Designing a minibinder against ribonuclease VapC

This site on ribonuclease VapC, from the Terrabacteria group, poses a mixed chemical problem. A strand offers backbone groups for hydrogen bonding, while the helices beside it present small and nonpolar side chains. Acidic residues lie among them, so a binder must cover the nonpolar surface without stranding charges away from water.

The target sequence: MTDAQQAPTAFVDASAIVALVDRNDRSHDAAVAAYRGLQEAGYRLFTTNLVLAEVVQLLNDGTGAEVARQFLRDQHLAVYHATEEDEARAVAMVMTSRSTRGLSYTDAVSLVVMEKLGVADAFVVDTTFLAEAN

The 72-residue starting binder: SKFRAIFALSDENGKASFAASVGKEGEKPKLFGVPEDKDIIRALIELVKARPDISEEDKKEIVELLEERLAQ

The predicted pose of the binder on its target:
Amino acid sequence: MTDAQQAPTAFVDASAIVALVDRNDRSHDAAVAAYRGLQEAGYRLFTTNLVLAEVVQLLNDGTGAEVARQFLRDQHLAVYHATEEDEARAVAMVMTSRSTRGLSYTDAVSLVVMEKLGVADAFVVDTTFLAEAN
Amino acid sequence: SKFRAIFALSDENGKASFAASVGKEGEKPKLFGVPEDKDIIRALIELVKARPDISEEDKKEIVELLEERLAQ
């Protein structure tokens, strides 16, 4: 069988999740539209345990702790749990990065995991996340 | 890049939006959820042009795809 029969998969970044959850986020409506488009195209969506931790922190600090609790209760994204090897590769990536913005550890783990799993698609609020991958 | 970004654009009121995938070398952008209303498509073209995070090459290709829908 060809690859055309497999459901496409996308990694979901923390900024996209926050935008989906927080109705007051300036990217909320755009994130909802992208999410609906991905569902209609049959995408399977996943994130990492580190991204979930970042989302909870961002929601606690901004929107409110009750929204963060509701998110944890209700979210149904598949969660990939980064391994020690994934983390070691992410550390190496951070140490060698020449990005002027600084590659975050969470983003480095996300890139390592996407490469490991053969996932090319990232759902993001803006495209600068992937500019750091090069 | 070996990765694609899937992102959305919407107007200030959330009435007009679509999603696009960009960023993988040698691949044409894909568009998702483009509305049929031509006035809305024209507004979305301007929003694409204004995005600072999308390369000028990708902007041109996305605008071309939106303009094809205007011609229908």

All structures and binding effects described here are computed rather than measured.

At the start, the binder's first strand pairs with the target's strand, with R4 and I6 making backbone hydrogen bonds along target A120, A122 and V124. Binder F3 rests in a nonpolar patch around target L111 and M114, and binder K2 and R4 form salt bridges with target E115 and D121, respectively. Each round alters the best design so far, called the template. Substitutions always refer to the binder.

1. F7V/R51K/E61D is predicted to bind better than the starting design. On the first strand, F7 lies against target T127, whereas the smaller valine only grazes V124 and T127. In a loop, lysine gives up the hydrogen bond from R51 to the backbone of target V125. Position 61, in the second helix, has no lasting target contact either way. These lighter contacts do not explain the gain, and no single substitution can be credited. All three enter the template.

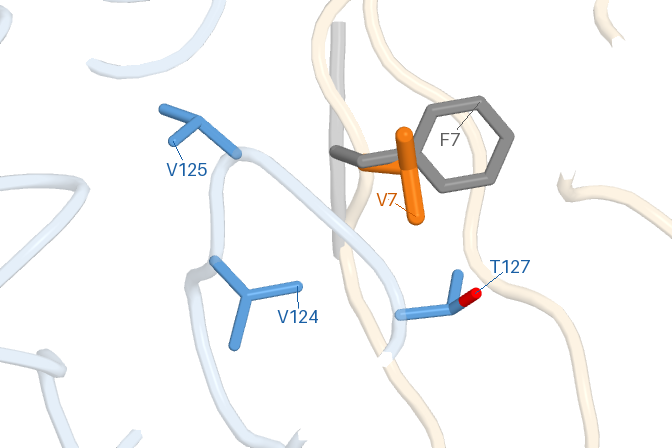
F7V near target V124, V125 and T127, with the old side chain gray, the new one orange and target residues blue. In every panel, a dashed line is a polar contact in that particular model; the text follows the consensus of the predictions, so the two can differ.

2. V7E/S10P ranks lower than the template. Glutamate settles against target T127, and proline keeps the serine's contact with target A30, but binder D53 loses its backbone-mediated hydrogen bonds with T127. An added charge near an acidic surface could be responsible, as could a proline in the first strand.

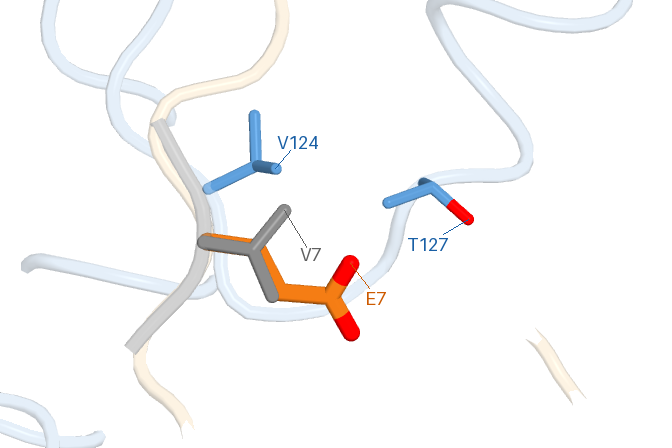
V7E beside target V124 and T127.

3. S17D is predicted to weaken binding. Serine, on the second strand, just reaches target D29 and A33, while aspartate presses against D29 and A30. The closer contact brings like charges together, which probably costs more than the packing returns.

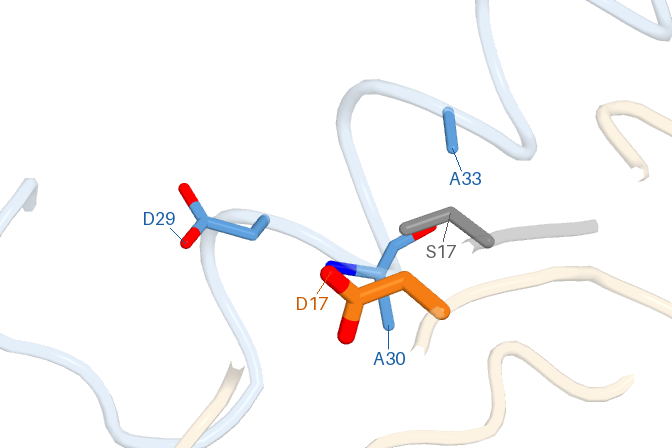
S17D with target D29, A30 and A33.

4. E12R/F32V/D53Q ranks far worse. The variant has no reliable placement on the target, so only the old contacts offer clues. F32, on the third strand, covers target G37, L38, A41 and Y43, D53 hydrogen bonds with target T127, and E12 has no stable contact. Valine may be too short for that patch, or glutamine may disturb the loop's bonds.

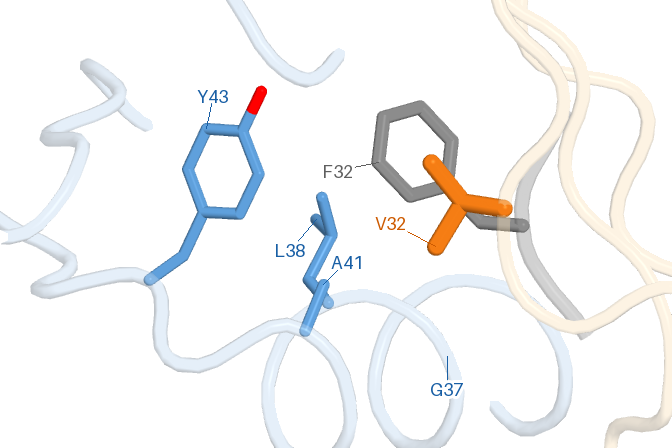
F32V laid onto the template's pose, near target G37, L38, A41 and Y43.

5. S17A is predicted to strengthen binding and joins the template. Alanine keeps the serine's light contacts with target D29 and A33 and also brushes A30. Taken with round 3, this suggests that a small nonpolar group suits this alanine-rich spot better than a hydroxyl or carboxylate, both of which are costly to draw out of water.

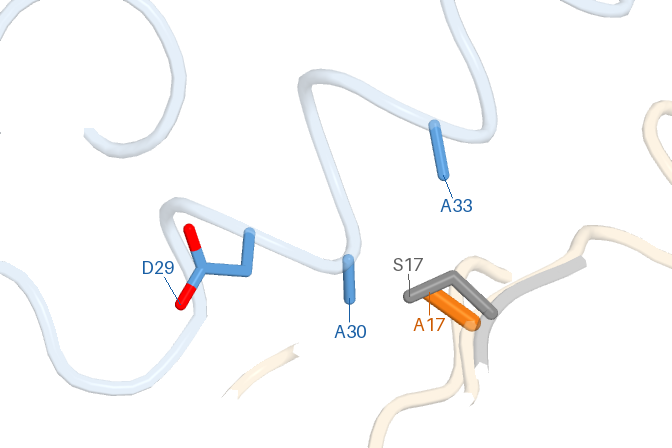
S17A with target D29, A30 and A33.

6. V34P is expected to hurt binding badly. Neither residue makes a lasting target contact from this loop, although binder A5 shifts from target L130 to T127. Direct contacts do not explain the loss. Proline restricts the backbone and removes an amide hydrogen, so it may distort the binder's own fold.

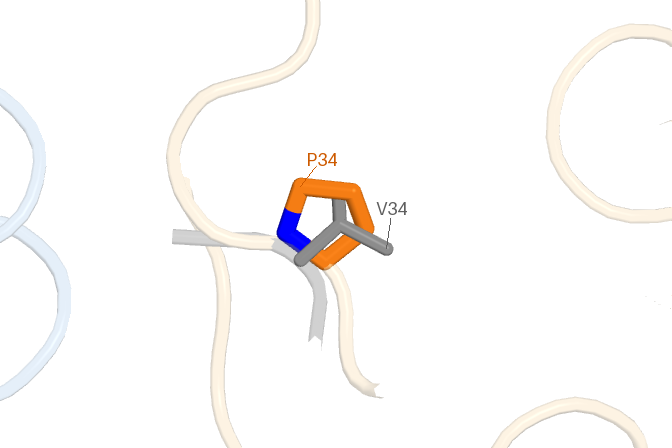
V34P, with no target residue close enough to draw.

7. I6M ranks far lower. Methionine retains the isoleucine's backbone hydrogen bonds and its packing against target L38, Y43 and D121, and even adds A122 and F123. Elsewhere, binder D53 loses its bond to the backbone of target T127. Touching more residues need not mean fitting better: the beta-branched isoleucine favors a strand conformation and may hold this segment more firmly than flexible methionine.

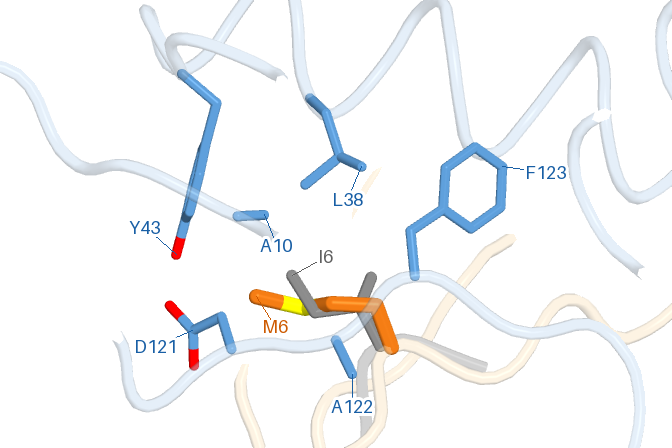
I6M among target L38, Y43, D121, A122 and F123.

8. K2L/D53T is predicted to bind much worse. Leucine loses the lysine's salt bridge to target E115 and merely skims N134. Threonine keeps only a faint contact with target T127, where aspartate makes hydrogen bonds. Removing the like-charge pairing of binder D53 with target D126 apparently does not compensate, though the two substitutions cannot be judged separately.

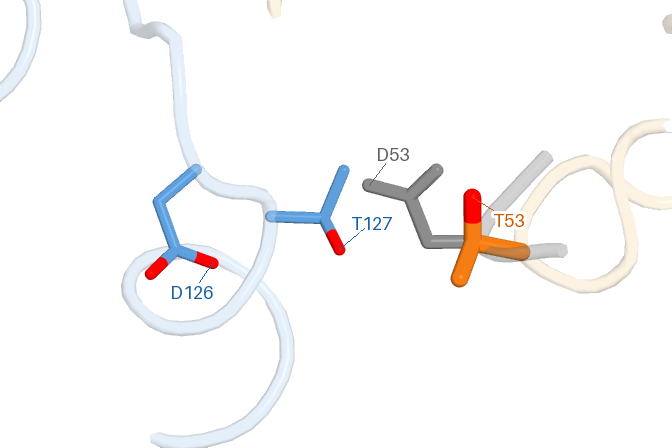
D53T beside target D126 and T127.

9. A8G ranks far higher and is carried forward. Alanine sits against target A30, while glycine only lightly meets A30 and A34. Its neighbors on the first strand gain, however: A5 now packs against target T127, and V7 against target V124 and D126. Glycine usually destabilizes a strand, but here removing a methyl group seems to let the strand settle more closely onto the target.

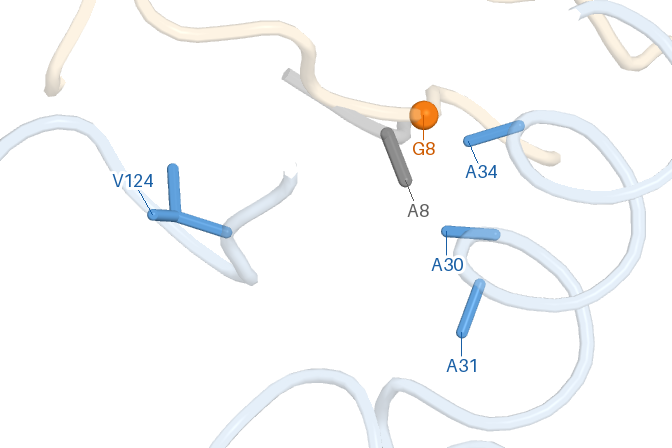
A8G with target A30, A31, A34 and V124.

10. L9E/F32E is predicted to weaken binding greatly, and no dependable bound structure emerges. In the template, L9 grazes target A30 and F32 covers target G37, A41 and Y43. A carboxylate is probably a poor replacement for a ring on that largely nonpolar patch, and losing leucine could also upset the binder's own packing.

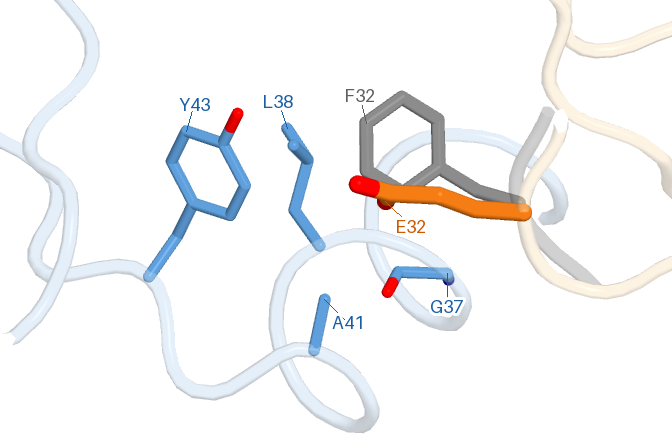
F32E laid onto the template's pose, near target G37, L38, A41 and Y43.

11. F3L/I6V/A19N ranks much worse, with a placement too uncertain to read new contacts from. In the template, F3 lies on target L111, M114, A120 and A133, I6 on L38, Y43 and D121, and A19 on A34. Shrinking the first two may leave gaps, while asparagine brings a larger, polar group to a contact between alanines. Any of these could contribute.

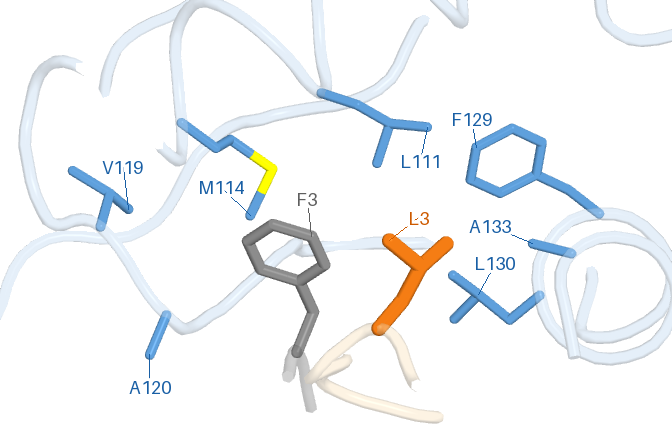
F3L among target L111, M114, A120, L130 and A133.

12. K2Y/E12R is expected to hurt considerably. K2 only brushes target A120 in this template, and tyrosine adds just a glancing contact with L111. Arginine loses the light touch of E12 on target D29. Farther away, binder V7 loses its packing against target V124 and D126, and binder D53 against D126. The damage may therefore come from a shift in how the binder sits.

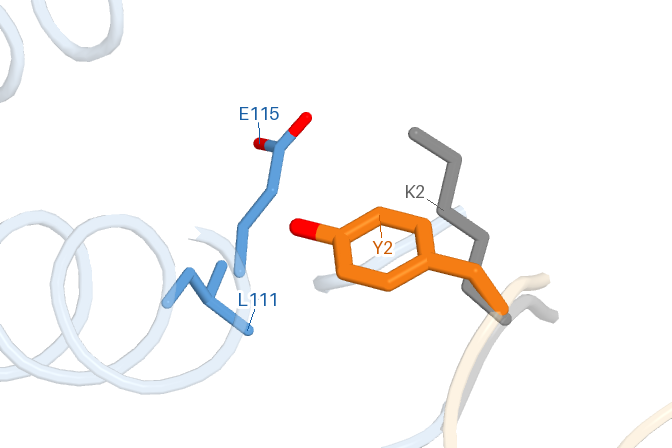
K2Y near target L111 and E115.

13. G14E/F32Y is predicted to bind far worse and cannot be placed with confidence. In the template, the loop residue G14 lies at the edge of target D29, so glutamate could bring both charge repulsion and backbone strain. Tyrosine adds a hydroxyl to the ring that covers target G37, A41 and Y43. This round alone cannot separate the two effects.

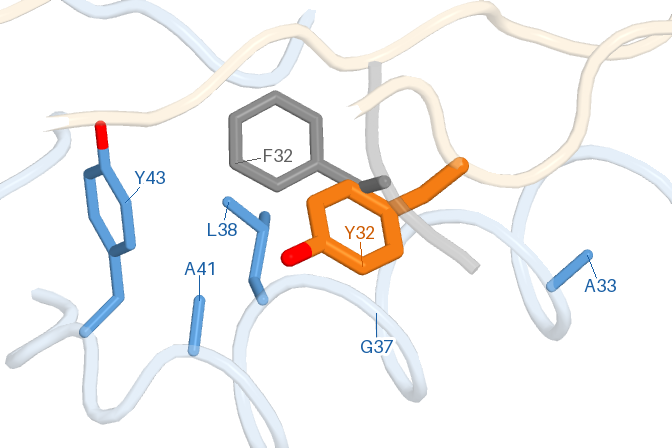
F32Y with target A33, G37, L38, A41 and Y43.

14. E12D ranks about the same, and the template stays as it is. Both acidic side chains only skim target D29, and a new contact between binder F3 and target L130 brings no clear benefit. Shortening this loop residue while keeping its charge seems to matter little.

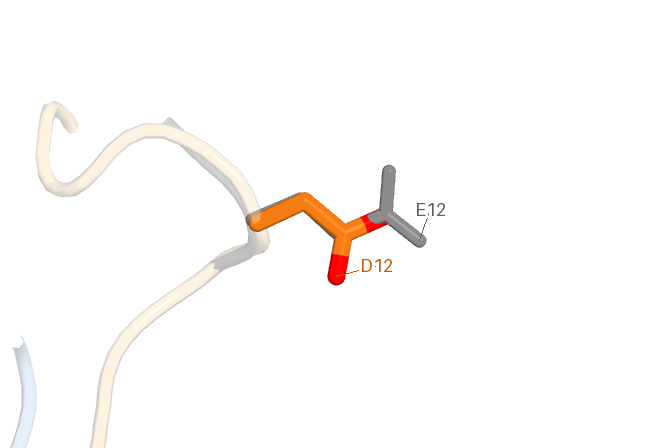
E12D, with no target residue close enough to draw.

15. S10A/F32Y is predicted to bind better, and both substitutions enter the template. Alanine lies against target D29 and A30, as serine does. Tyrosine preserves the ring's packing against target G37, A41 and Y43 and adds a hydrogen bond to Y43. That bond is a plausible source of the gain, but S10A may contribute too. Since tyrosine is accommodated here, G14E becomes the likelier cause of the loss in round 13.

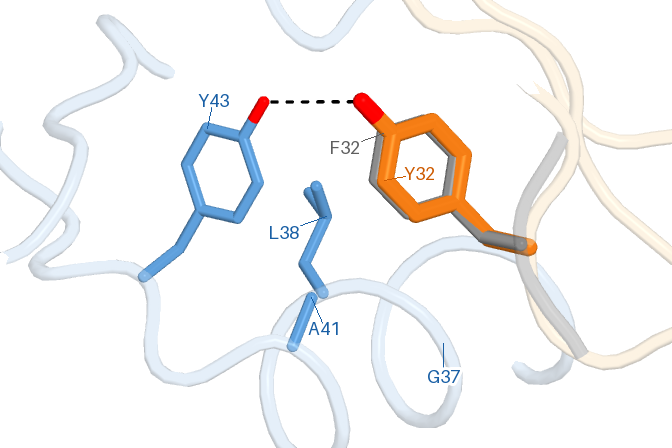
F32Y beside target G37, L38, A41 and Y43.

16. L9M leaves predicted binding essentially unchanged and is not kept. Methionine, like leucine, makes only marginal contact with target A30. The two are similar in size and both nonpolar, which may be all this strand position requires.

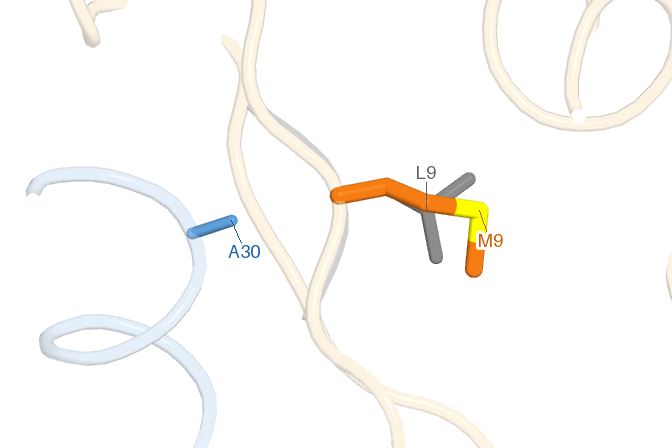
L9M near target A30.

17. G8P ranks far lower. Glycine scarcely meets target A30 and A34, whereas proline pushes against A30, A31, F123 and V125. Meanwhile, binder A5 and V7 lose the very contacts they gain in round 9. Both alanine and proline thus rank well below glycine, suggesting that added bulk here holds the strand away from the target. Proline may also bend the strand.

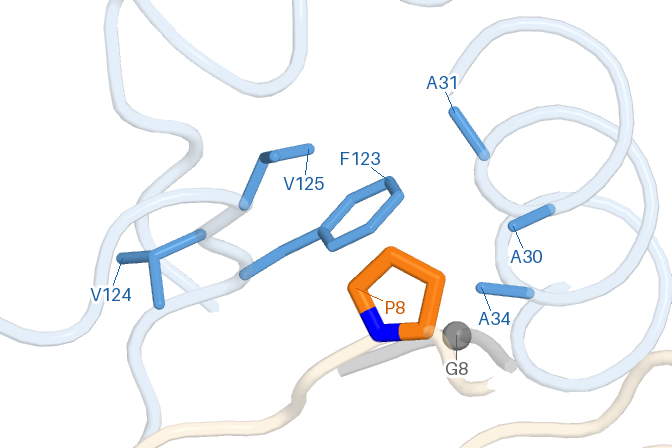
G8P among target A30, A31, F123, V124 and V125.

The best design overall is the template from round 15, which carries F7V/A8G/S10A/S17A/F32Y/R51K/E61D. It is predicted to bind far better than the starting design, and its interface is modelled with confidence.

Its sequence: SKFRAIVGLADENGKAAFAASVGKEGEKPKLYGVPEDKDIIRALIELVKAKPDISEEDKKDIVELLEERLAQ

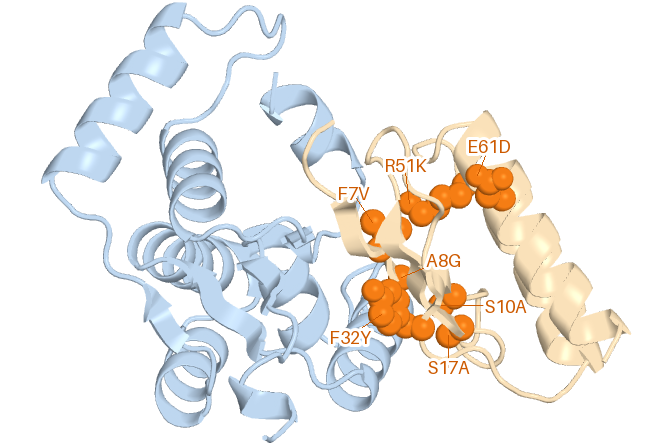
The final complex, with the target pale blue, the binder pale orange and side chains that differ from the start as orange spheres.

Against this target, the predictions favor a binder whose first strand pairs closely with target A120, A122 and V124 through the backbones of R4 and I6. Along that strand, they prefer isoleucine to methionine at position 6 and strongly favor glycine at position 8, with A5 and V7 supplying compact nonpolar contacts. Small, uncharged residues suit the target helix from D29 to A34, where the best design has alanines at binder positions 10, 17 and 19, although only the one at 17 is tested alone.

Aromatic rings cover the nonpolar patches, with binder F3 near target L111 and M114, and binder Y32 both packing against and hydrogen bonding to target Y43. Polar links complete the modelled interface: binder K2 and R4 form salt bridges with target E115 and D121, and binder D53 hydrogen bonds with target T127. Support for these rings and links comes from the structures and from combined substitutions, so their individual worth is less certain.

The predictions argue against new acidic residues facing target D29 or the patch around A41, against shrinking the large nonpolar anchors, and against proline in the binder's first strand or at position 34. Above all, they favor side chains that leave the paired strand well seated over those that simply touch more of the target.